# Mutations in an antibody Fv modelled against a YCII-related protein

The Fv covered a surface of helices and loops on a YCII-related domain-containing protein from Chitinibacteraceae. This surface mixed small alanines with a histidine, acidic residues and arginines. All structures and binding outcomes described here were predicted in silico, and none was measured.

Target sequence: MRYIVRFHDRPDTAALRHEVLAAHLAWLEQHRDQVLVAGSLWPEAAERAEGGLWIVEADSEAAIRDWMQTDPFWTCGLRASVEIFRWRKAFPERNVAV

Starting Fv: VH: EVQLQESGPSLVKPSQTLSLTCSVTGDSVTGGSISWIRKFPGNKLEYMGYILEEGIKYYHPSLKSRISITRDTSKNQHYLQLSSVTTEDTATYYCANLLTGYWGEGTLVTVSA VL: DIVLTQSPATLSVTPGDSVSLSCRASQSVMKNLHWYQQKSHESPRLLIKYATTLHSGIPSRFSGSGSGTDFTLSINSVETEDFGMYFCQQRFTDHVTFGGGTKLEIK

Predicted starting complex, target first:
């Protein structure tokens, strides 16, 4: 089942994010079968990322909350909160490289 | 190995601008993220601010009106400017990469008439 | 700002003693707490990163523990080269702060 995972980051954490980014990317690579797409969210005028977005393949929201806890961005305390939604394509036949 | 070296004048008059350079040398290093820290007489450390590798800056709120941190990536140099100095700005100034733990040797700057 | 309070301010010991230095944060920094040594006329030397991880090249007699608000640096069997100032640092926010330090001195 597909999910959207939306993270909100703590304010004033640009150095922390920079510090941990390499470990986070390595974690994402190790979990590429679950986290199919990952990216940072930048408000239009922002000079810093303020969150993240994943497109995830998982059995349940509870499963996501369990294995995501080992993500360095989570364990370092960068993420203030997380929202998880089931997600479906409006056009199931479209495949877009993102 | 990465090496950091602070340079600039050791004596600055009150109301002038303190200007320091941090030179980064070593194997294929572009400088990375550089922080500025100062140590006052009496061993108190104060974080002044940073510039990240991608150019994002942070300045300590107490210094925000007087501080500028910049870099020249083509020279692997980072710069600190602190305007309107007083005798209370007398300190040893360091540049550091806090991620790698490399610190410069520090440079003592005395603010005196 | 996250205030880091170090105790004691001064610790007098004989070489061979084992010691513990305390750092308390005013709010949780999780494990984003780092320990430095600074001797007179030298740059700070990173000892422990992320509360517990020994930095490369640091002797194994140094160790760190803690999470959240209470942190300890331990030195097992102090050597004469260990005398000097010890600082804790947090980088949990961009408002990086240091503790006031503990002076480790010879008794």
């Amino acid at each position: 089942m597909r999910y959207i995972v939306r993270f909100h980051d703590r304010p004033d954490t640009a150095a922390l994010r920079h510090e941990v980014l390499a470990a986070h990317l390595a974690w994402l690579e190790q979990h590429r079968d679950q986290v199919l797409v990952a990216g940072s969210l930048w408000p239009e005028a922002a000079e810093r990322a303020e969150g993240g977005l994943w497109i995830v393949e998982a059995d349940s929201e509870a499963a996501i909350r369990d294995w995501m806890q080992t993500d360095p961005f989570w364990t370092c305390g960068l993420r203030a909160s997380v929202e998880i939604f089931r997600w479906r394509k409006a056009f199931p036949e479209r495949n877009v490289a993102v | 190995e990465v090496q950091l070296q602070e340079s600039g004048p050791s004596l600055v008059k009150p109301s002038q601008t303190l200007s320091l350079t941090c030179s980064v040398t070593g194997d294929s290093v572009t400088g990375g993220s550089i922080s500025w820290i100062r140590k006052f007489p009496g061993n108190k450390l104060e974080y002044m601010g940073y510039i990240l590798e991608e150019g994002i800056k942070y300045y300590h709120p107490s210094l925000k009106s007087r501080i500028s941190i910049t870099r020249d990536t083509s020279k692997n140099q980072h710069y600190l400017q602190l305007s309107s100095v007083t005798t209370e700005d007398t300190a040893t100034y360091y540049c550091a990469n806090l991620l790698t733990g490399y610190w410069g040797e520090g440079t003592l700057v005395t603010v005196s008439a | 700002d996250i205030v880091l309070t170090q105790s004691p301010a001064t610790l007098s010991v004989t070489p061979g003693d084992s010691v513990s230095l305390s750092c308390r944060a005013s709010q949780s920094v999780m494990k984003n707490l780092h320990w430095y040594q600074q001797k007179s006329h030298e740059s700070p030397r990173l000892l422990i990163k992320y509360a517990t991880t020994l930095h490369s090249g640091i002797p194994s007699r140094f160790s760190g523990s803690g999470s959240g608000t209470d942190f300890t640096l331990s030195i097992n069997s102090v050597e004469t080269e260990d005398f000097g100032m010890y600082f804790c640092q947090q980088r949990f926010t961009d408002h990086v702060t240091f503790g006031g330090g503990t002076k480790l001195e010879i008794k």

Numbering runs sequentially along each chain. Binder residues are marked VH or VL, and unmarked residues belong to the target. Each mutant was built on, and compared with, the current lead, which was initially the starting Fv.

## VL D94E

VL Asp94, in CDR-L3, formed a salt bridge with Arg48 and hydrogen bonds to the backbone from Asp12 through Ala15. It also lay against Thr13 and the like-charged Asp12. With glutamate in its place, predicted binding deteriorated sharply, and the starting Fv was retained.

The mutant could not be placed reliably on the target. Glutamate keeps the charge but adds a methylene group, which probably pushed the carboxylate beyond its backbone partners.

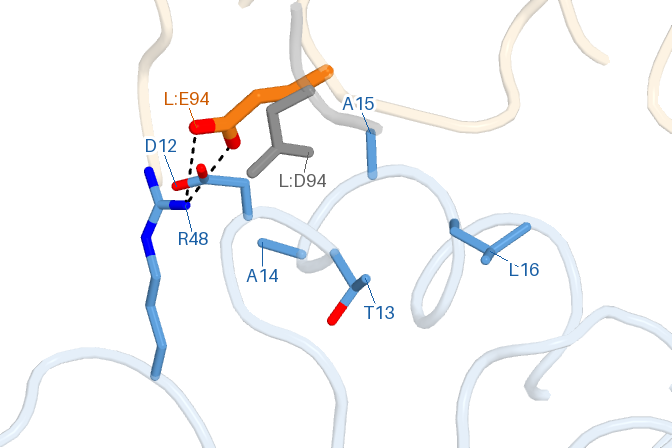
VL D94E is shown beside Asp12 to Leu16 and Arg48, with the old side chain in gray, the new one in orange and target residues in blue. In every panel, a dashed line is a polar contact in that particular model; the text goes by what most predictions agree on, which may be fewer bonds.

## VH I56L and VH L99K

VH Ile56, in CDR-H2, rested against Arg48, and VH Leu99, in CDR-H3, against Glu19. The double mutant was predicted to perform better than the current lead and replaced it.

VH Leu56 preserved the Arg48 contact. VH Lys99 still lay along Glu19 and added a hydrogen bond to its backbone, while VL Asp94 gained contact with Ala14. Lysine plausibly suited this acidic neighbourhood, although neither mutation was tested alone.

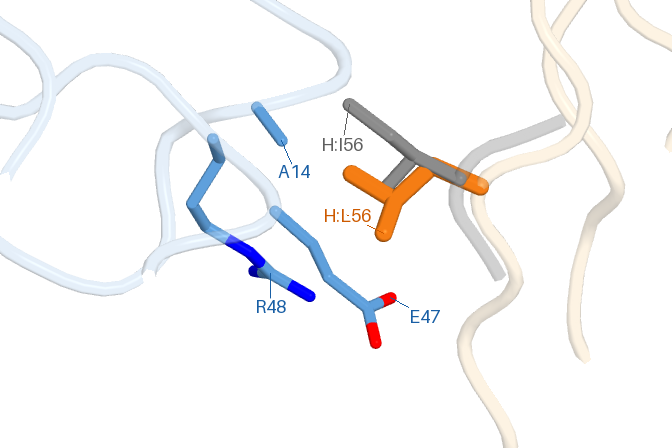
VH I56L is shown with Ala14, Glu47 and Arg48.

## VL Y50S and VL D94E

VL Tyr50, in CDR-L2, hydrogen-bonded to Glu19, and VL Asp94 held the Asp12 to Ala15 stretch and Arg48. Bearing serine and glutamate at these positions, the Fv was expected to bind far less strongly, and both mutations were discarded.

VL Ser50 made no lasting contact. VL Glu94 kept the salt bridge but lost the hydrogen bonds to the Thr13 and Ala15 backbone, and VH Leu52 lost contact with Ala15. Since VL D94E had been damaging alone, it may account for much of the decline, and the salt bridge appeared insufficient without a close backbone fit.

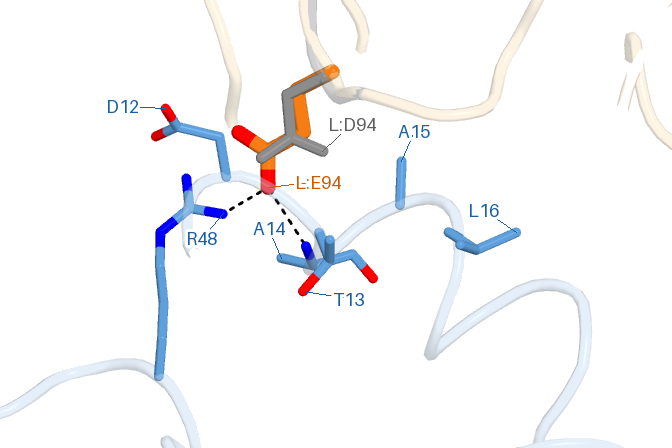
VL D94E is shown with Asp12 to Leu16 and Arg48.

## VH L52Q

VH Leu52, in CDR-H2, covered Ala14, Ala15 and His18. On its replacement by glutamine, modelled binding fell below that of the current lead, so leucine was kept.

VH Gln52 touched only His18, and a hydrogen bond from VL Asn32 to the Cys76 backbone also disappeared. A polar amide was probably a poorer match than a branched hydrocarbon for the alanine methyl groups.

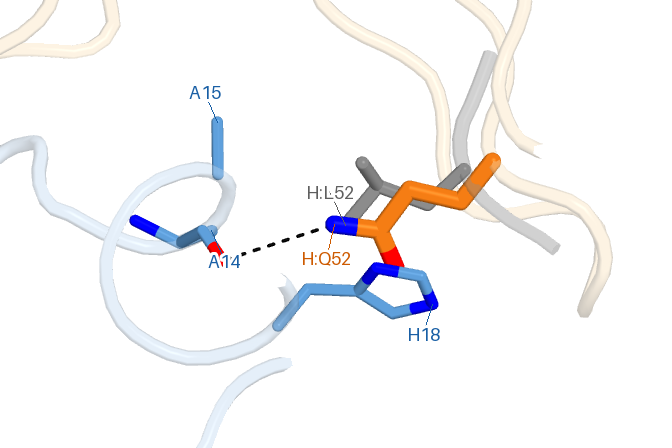
VH L52Q is shown with Ala14, Ala15 and His18.

## VL Y50F and VL T93P

These mutations removed the hydroxyl of VL Tyr50, a hydrogen-bond partner of Glu19, and replaced VL Thr93, which only grazed Arg10 and Asp12. Against the target, this form performed worse than the current lead in the prediction and was set aside.

VL Phe50 lay against Glu19 and Val20, and VL Pro93 against Asp12. VL Lys49 gained a salt bridge to Glu19, and VL Arg91 and VL Asp94 gained contact with Ala15. However, VL Asp94 lost its Arg48 salt bridge and VH Lys99 its backbone hydrogen bond. The cause may have been the missing hydroxyl, a proline-induced shift in CDR-L3, or both.

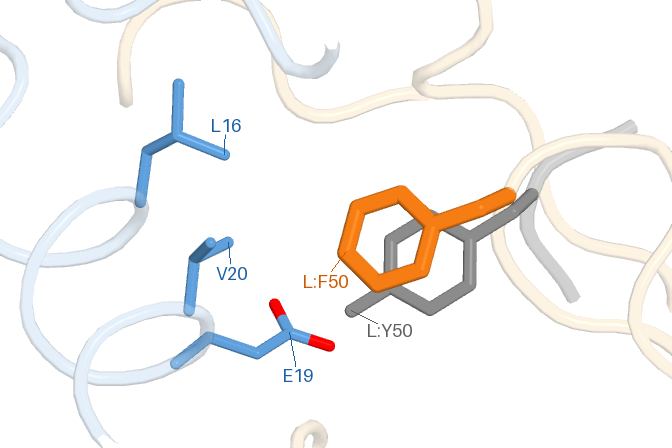
VL Y50F is shown with Leu16, Glu19 and Val20.

## VL V96Q

VL Val96, in CDR-L3, had no persistent contact with the target. Carrying glutamine here, the Fv was predicted to bind more strongly and became the current lead.

VL Gln96 only brushed Ala15, and the other differences lay in VH. VH Ser33 and VH Lys99 settled against His18 and VH Leu98 against Ala15, while VH Lys99 released Glu19 and VH Leu52 released Ala15. The benefit may therefore have been indirect, through a small adjustment in how the heavy-chain loops sat on the helix.

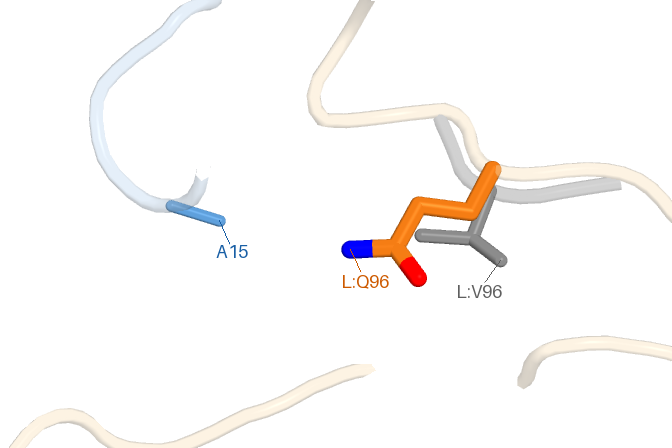
VL V96Q is shown with Ala15.

## VL D94F

Phenylalanine replaced VL Asp94, which still engaged Arg48 and the backbone from Asp12 through Ala15. Computed binding deteriorated greatly relative to the current lead, and the mutation was dropped.

No dependable binding arrangement emerged. Although the ring removed the like-charge pairing with Asp12, it could neither accept backbone hydrogen bonds nor form a salt bridge, and it was probably too bulky for the site.

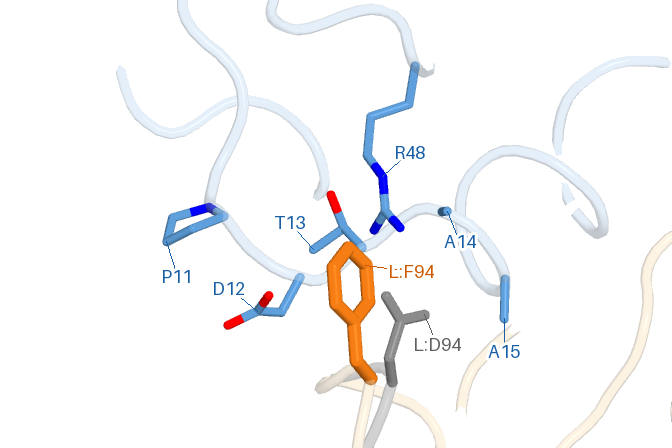
VL D94F is laid onto the earlier design's pose, with Pro11 to Ala15 and Arg48.

## VL M30F and VL K31I

In CDR-L1, VL Met30 lay against Cys76 and Gly77, whereas VL Lys31 had no stable partner on the target. The form with both mutations outperformed the current lead in the model and was carried forward.

VL Phe30 kept the methionine's contacts and also reached Arg10, while VL Ile31 rested on Thr75 and Cys76. VL Phe92 gained contact with Leu16, VL Arg91 with Glu19 and VL Asp94 with Ala14. Hydrogen bonds from VL Phe92 to Arg10 and from VL Asp94 to Thr13 were lost. Broader nonpolar coverage around Cys76 probably outweighed these losses, but the two mutations' contributions were not separated.

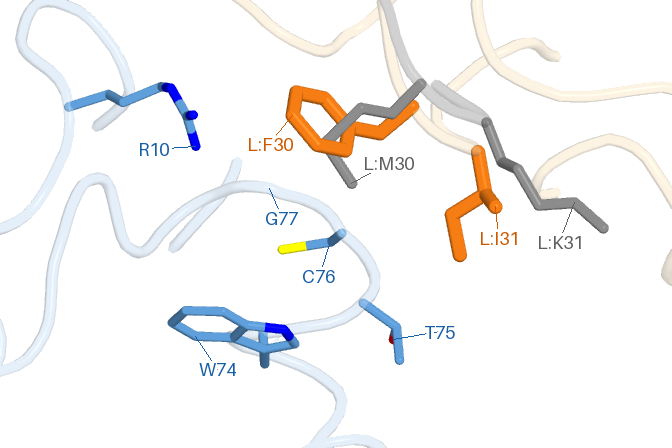
VL M30F and VL K31I are shown with Arg10 and Trp74 to Gly77.

## VH E53P

VH Glu53, in CDR-H2, made only glancing contact with His18. With proline here, the Fv was expected to bind about as strongly as before, and the current lead stayed in place.

VH Pro53 sat more closely against His18. The loop appeared to tolerate the rigid ring, but the added contact was presumably too minor to matter.

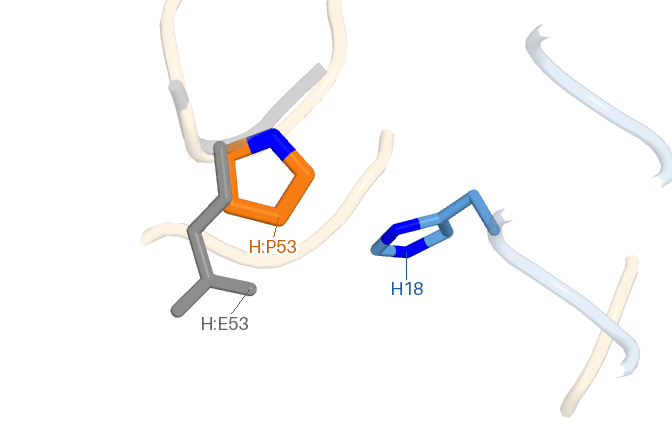
VH E53P is shown with His18.

## VH G32N

VH Gly32, in CDR-H1, did not engage the target consistently. Predicted binding held steady when it became asparagine, and the mutation was not adopted.

VH Asn32 likewise found no partner, which probably explained the lack of effect.

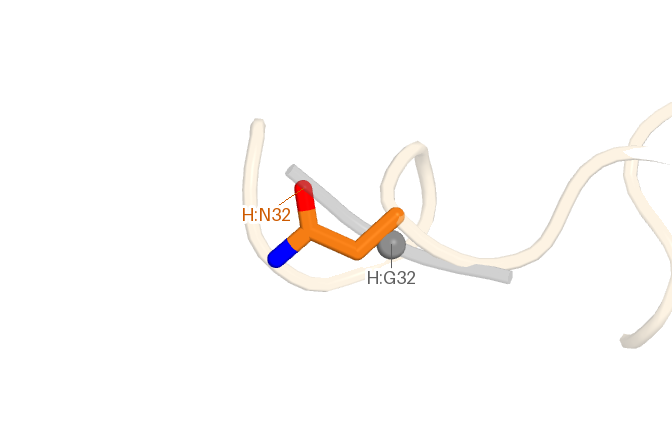
VH G32N is shown with no target residue close enough to be drawn.

## VL D94Y

Tyrosine replaced VL Asp94, then bonded to Arg48 and to the backbone of Asp12, Ala14 and Ala15. This form was computed to perform far worse than the current lead and was discarded.

VL Tyr94 merely leaned on Asp12, without the hydrogen bonds or the salt bridge. Together with the glutamate and phenylalanine mutants, this suggested that the site required both the short reach and the carboxylate of aspartate.

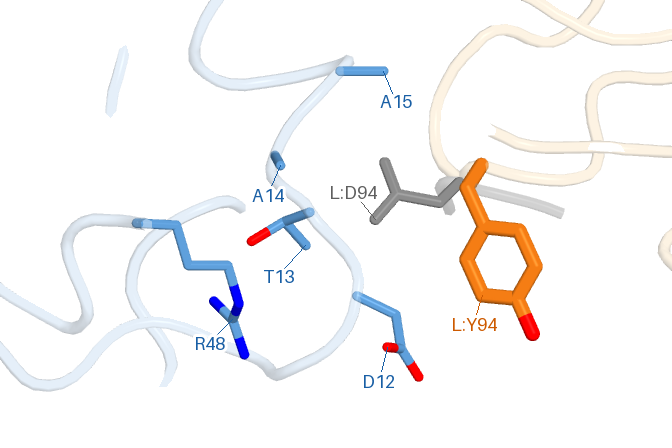
VL D94Y is shown with Asp12 to Ala15 and Arg48.

## VH T100D and VL N32V

VH Thr100, in CDR-H3, had no regular target contact, while VL Asn32, in CDR-L1, hydrogen-bonded to the Cys76 backbone. Bearing both substitutions, the Fv bound with essentially unchanged predicted strength, and neither was kept.

VH Asp100 remained uninvolved, and VL Val32 traded the hydrogen bond for nonpolar contact with Leu16 and Cys76. VL Asp94 regained its bond to the Thr13 backbone, but VL Ile31 lost contact with Cys76. These gains and losses may have cancelled.

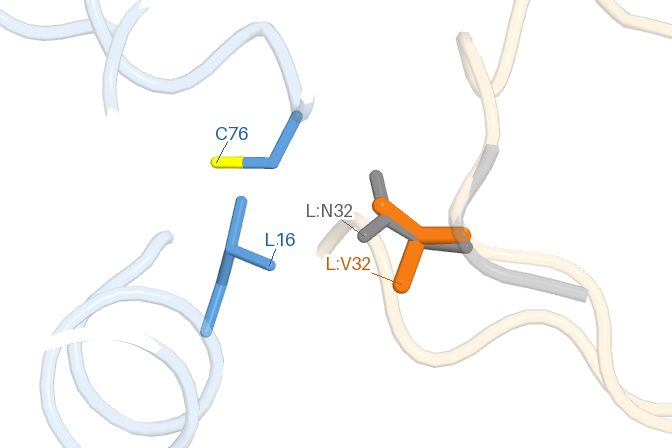
VL N32V is shown with Leu16 and Cys76.

## VH G32N and VH E53P

This mutant combined the replacements of VH Gly32, which lacked a target partner, and VH Glu53, which skimmed His18. Modelled binding stayed level with the current lead, which was retained.

VH Pro53 again lay against His18, and VH Asn32 remained unengaged. VH Lys99 recovered its hydrogen bond to the Glu19 backbone, while VH Ser33 lost one to His18, apparently an even exchange.

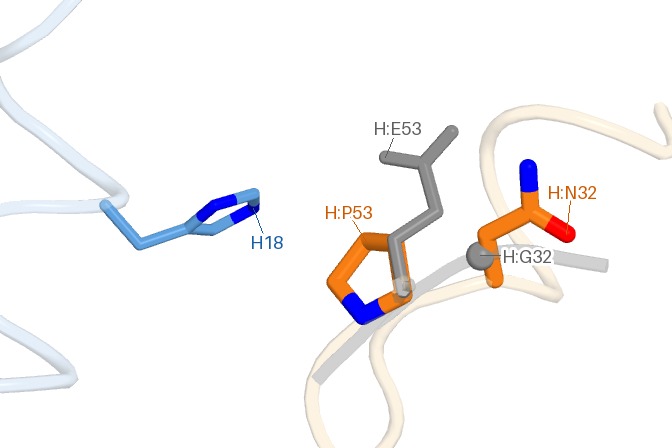
VH E53P and VH G32N are shown with His18.

## VH L56Y and VL R91Y

VH Leu56 rested against Arg48, and VL Arg91, in CDR-L3, lay along Glu19 and formed a salt bridge with it. The form with tyrosine at both positions fared much worse than the current lead in the prediction and was dropped.

VH Tyr56 spread across Ala14, Glu47 and Arg48, while VL Tyr91 touched Leu16 instead of Glu19. New contacts linked VH Tyr50 to the Ala15 backbone, VL Asn32 to Leu16 and VL Tyr50 to Glu19. However, the salt bridges to Glu19 and from VL Asp94 to Arg48 were both gone. Their loss probably outweighed the added contacts, though neither mutation could be singled out.

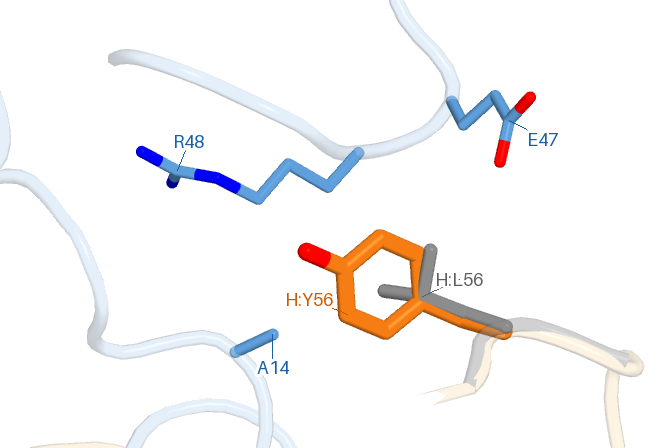
VH L56Y is shown with Ala14, Glu47 and Arg48.

## VH L56N and VL I31Y

VH Leu56 made nonpolar contact with Arg48, and VL Ile31 with Thr75 and Cys76. With asparagine and tyrosine in their respective places, the Fv was expected to bind less strongly, so the current lead stood.

VH Asn56 left Arg48 and hydrogen-bonded to the Glu47 backbone. VL Tyr31 kept the isoleucine's contacts and added hydrogen bonds to Thr75 and the Cys76 backbone, while VL Arg91 lay less closely against Glu19. The new bonds may not have repaid the lost packing and the cost of taking polar groups out of water, but the contacts alone did not settle this.

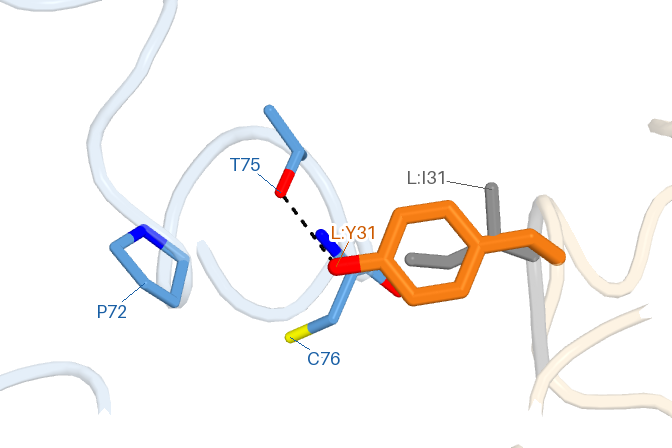
VL I31Y is shown with Pro72, Thr75 and Cys76.

## The resulting Fv

The best design overall carried VH I56L, VH L99K, VL M30F, VL K31I and VL V96Q. Its interface was modelled with confidence, and its predicted binding was far better than that of the starting Fv.

Final Fv: VH: EVQLQESGPSLVKPSQTLSLTCSVTGDSVTGGSISWIRKFPGNKLEYMGYILEEGLKYYHPSLKSRISITRDTSKNQHYLQLSSVTTEDTATYYCANLKTGYWGEGTLVTVSA VL: DIVLTQSPATLSVTPGDSVSLSCRASQSVFINLHWYQQKSHESPRLLIKYATTLHSGIPSRFSGSGSGTDFTLSINSVETEDFGMYFCQQRFTDHQTFGGGTKLEIK

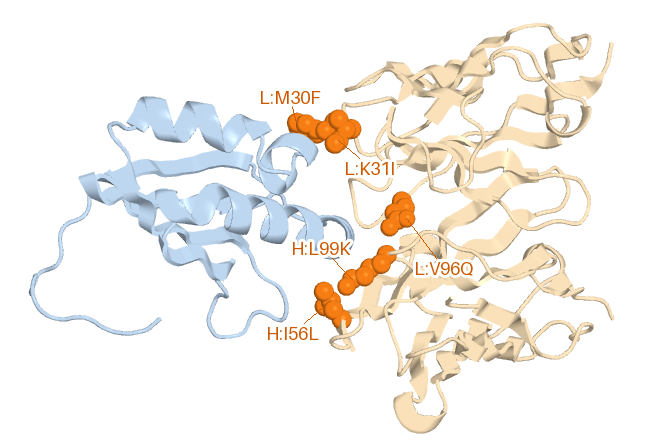
The whole final complex is shown with the target in pale blue, the binder in pale orange and the side chains that differ from the start as orange spheres.

## What the predictions favored

The clearest preference was for aspartate at VL 94, whose short carboxylate side chain reached both the Ala14 and Ala15 backbone and Arg48. At Glu19, the favored designs kept a salt bridge from VL Arg91 and a hydrogen bond from VL Tyr50, although these positions were only changed alongside others.

Nonpolar side chains were favored around this polar core: leucine at VH 52 by His18, leucine at VH 56 against Arg48, and the pair of VL Phe30 and VL Ile31 over Arg10 and Thr75 to Gly77. VH Lys99 beside His18 arrived in a beneficial pair, and VL Gln96 helped despite little direct contact. The changes tried at VH 32, VH 53, VH 100 and VL 32 made little difference.

The predictions argued against longer or aromatic residues at VL 94, glutamine at VH 52, and combinations that gave up the original salt bridges or the packing on Arg48 in return for contacts elsewhere.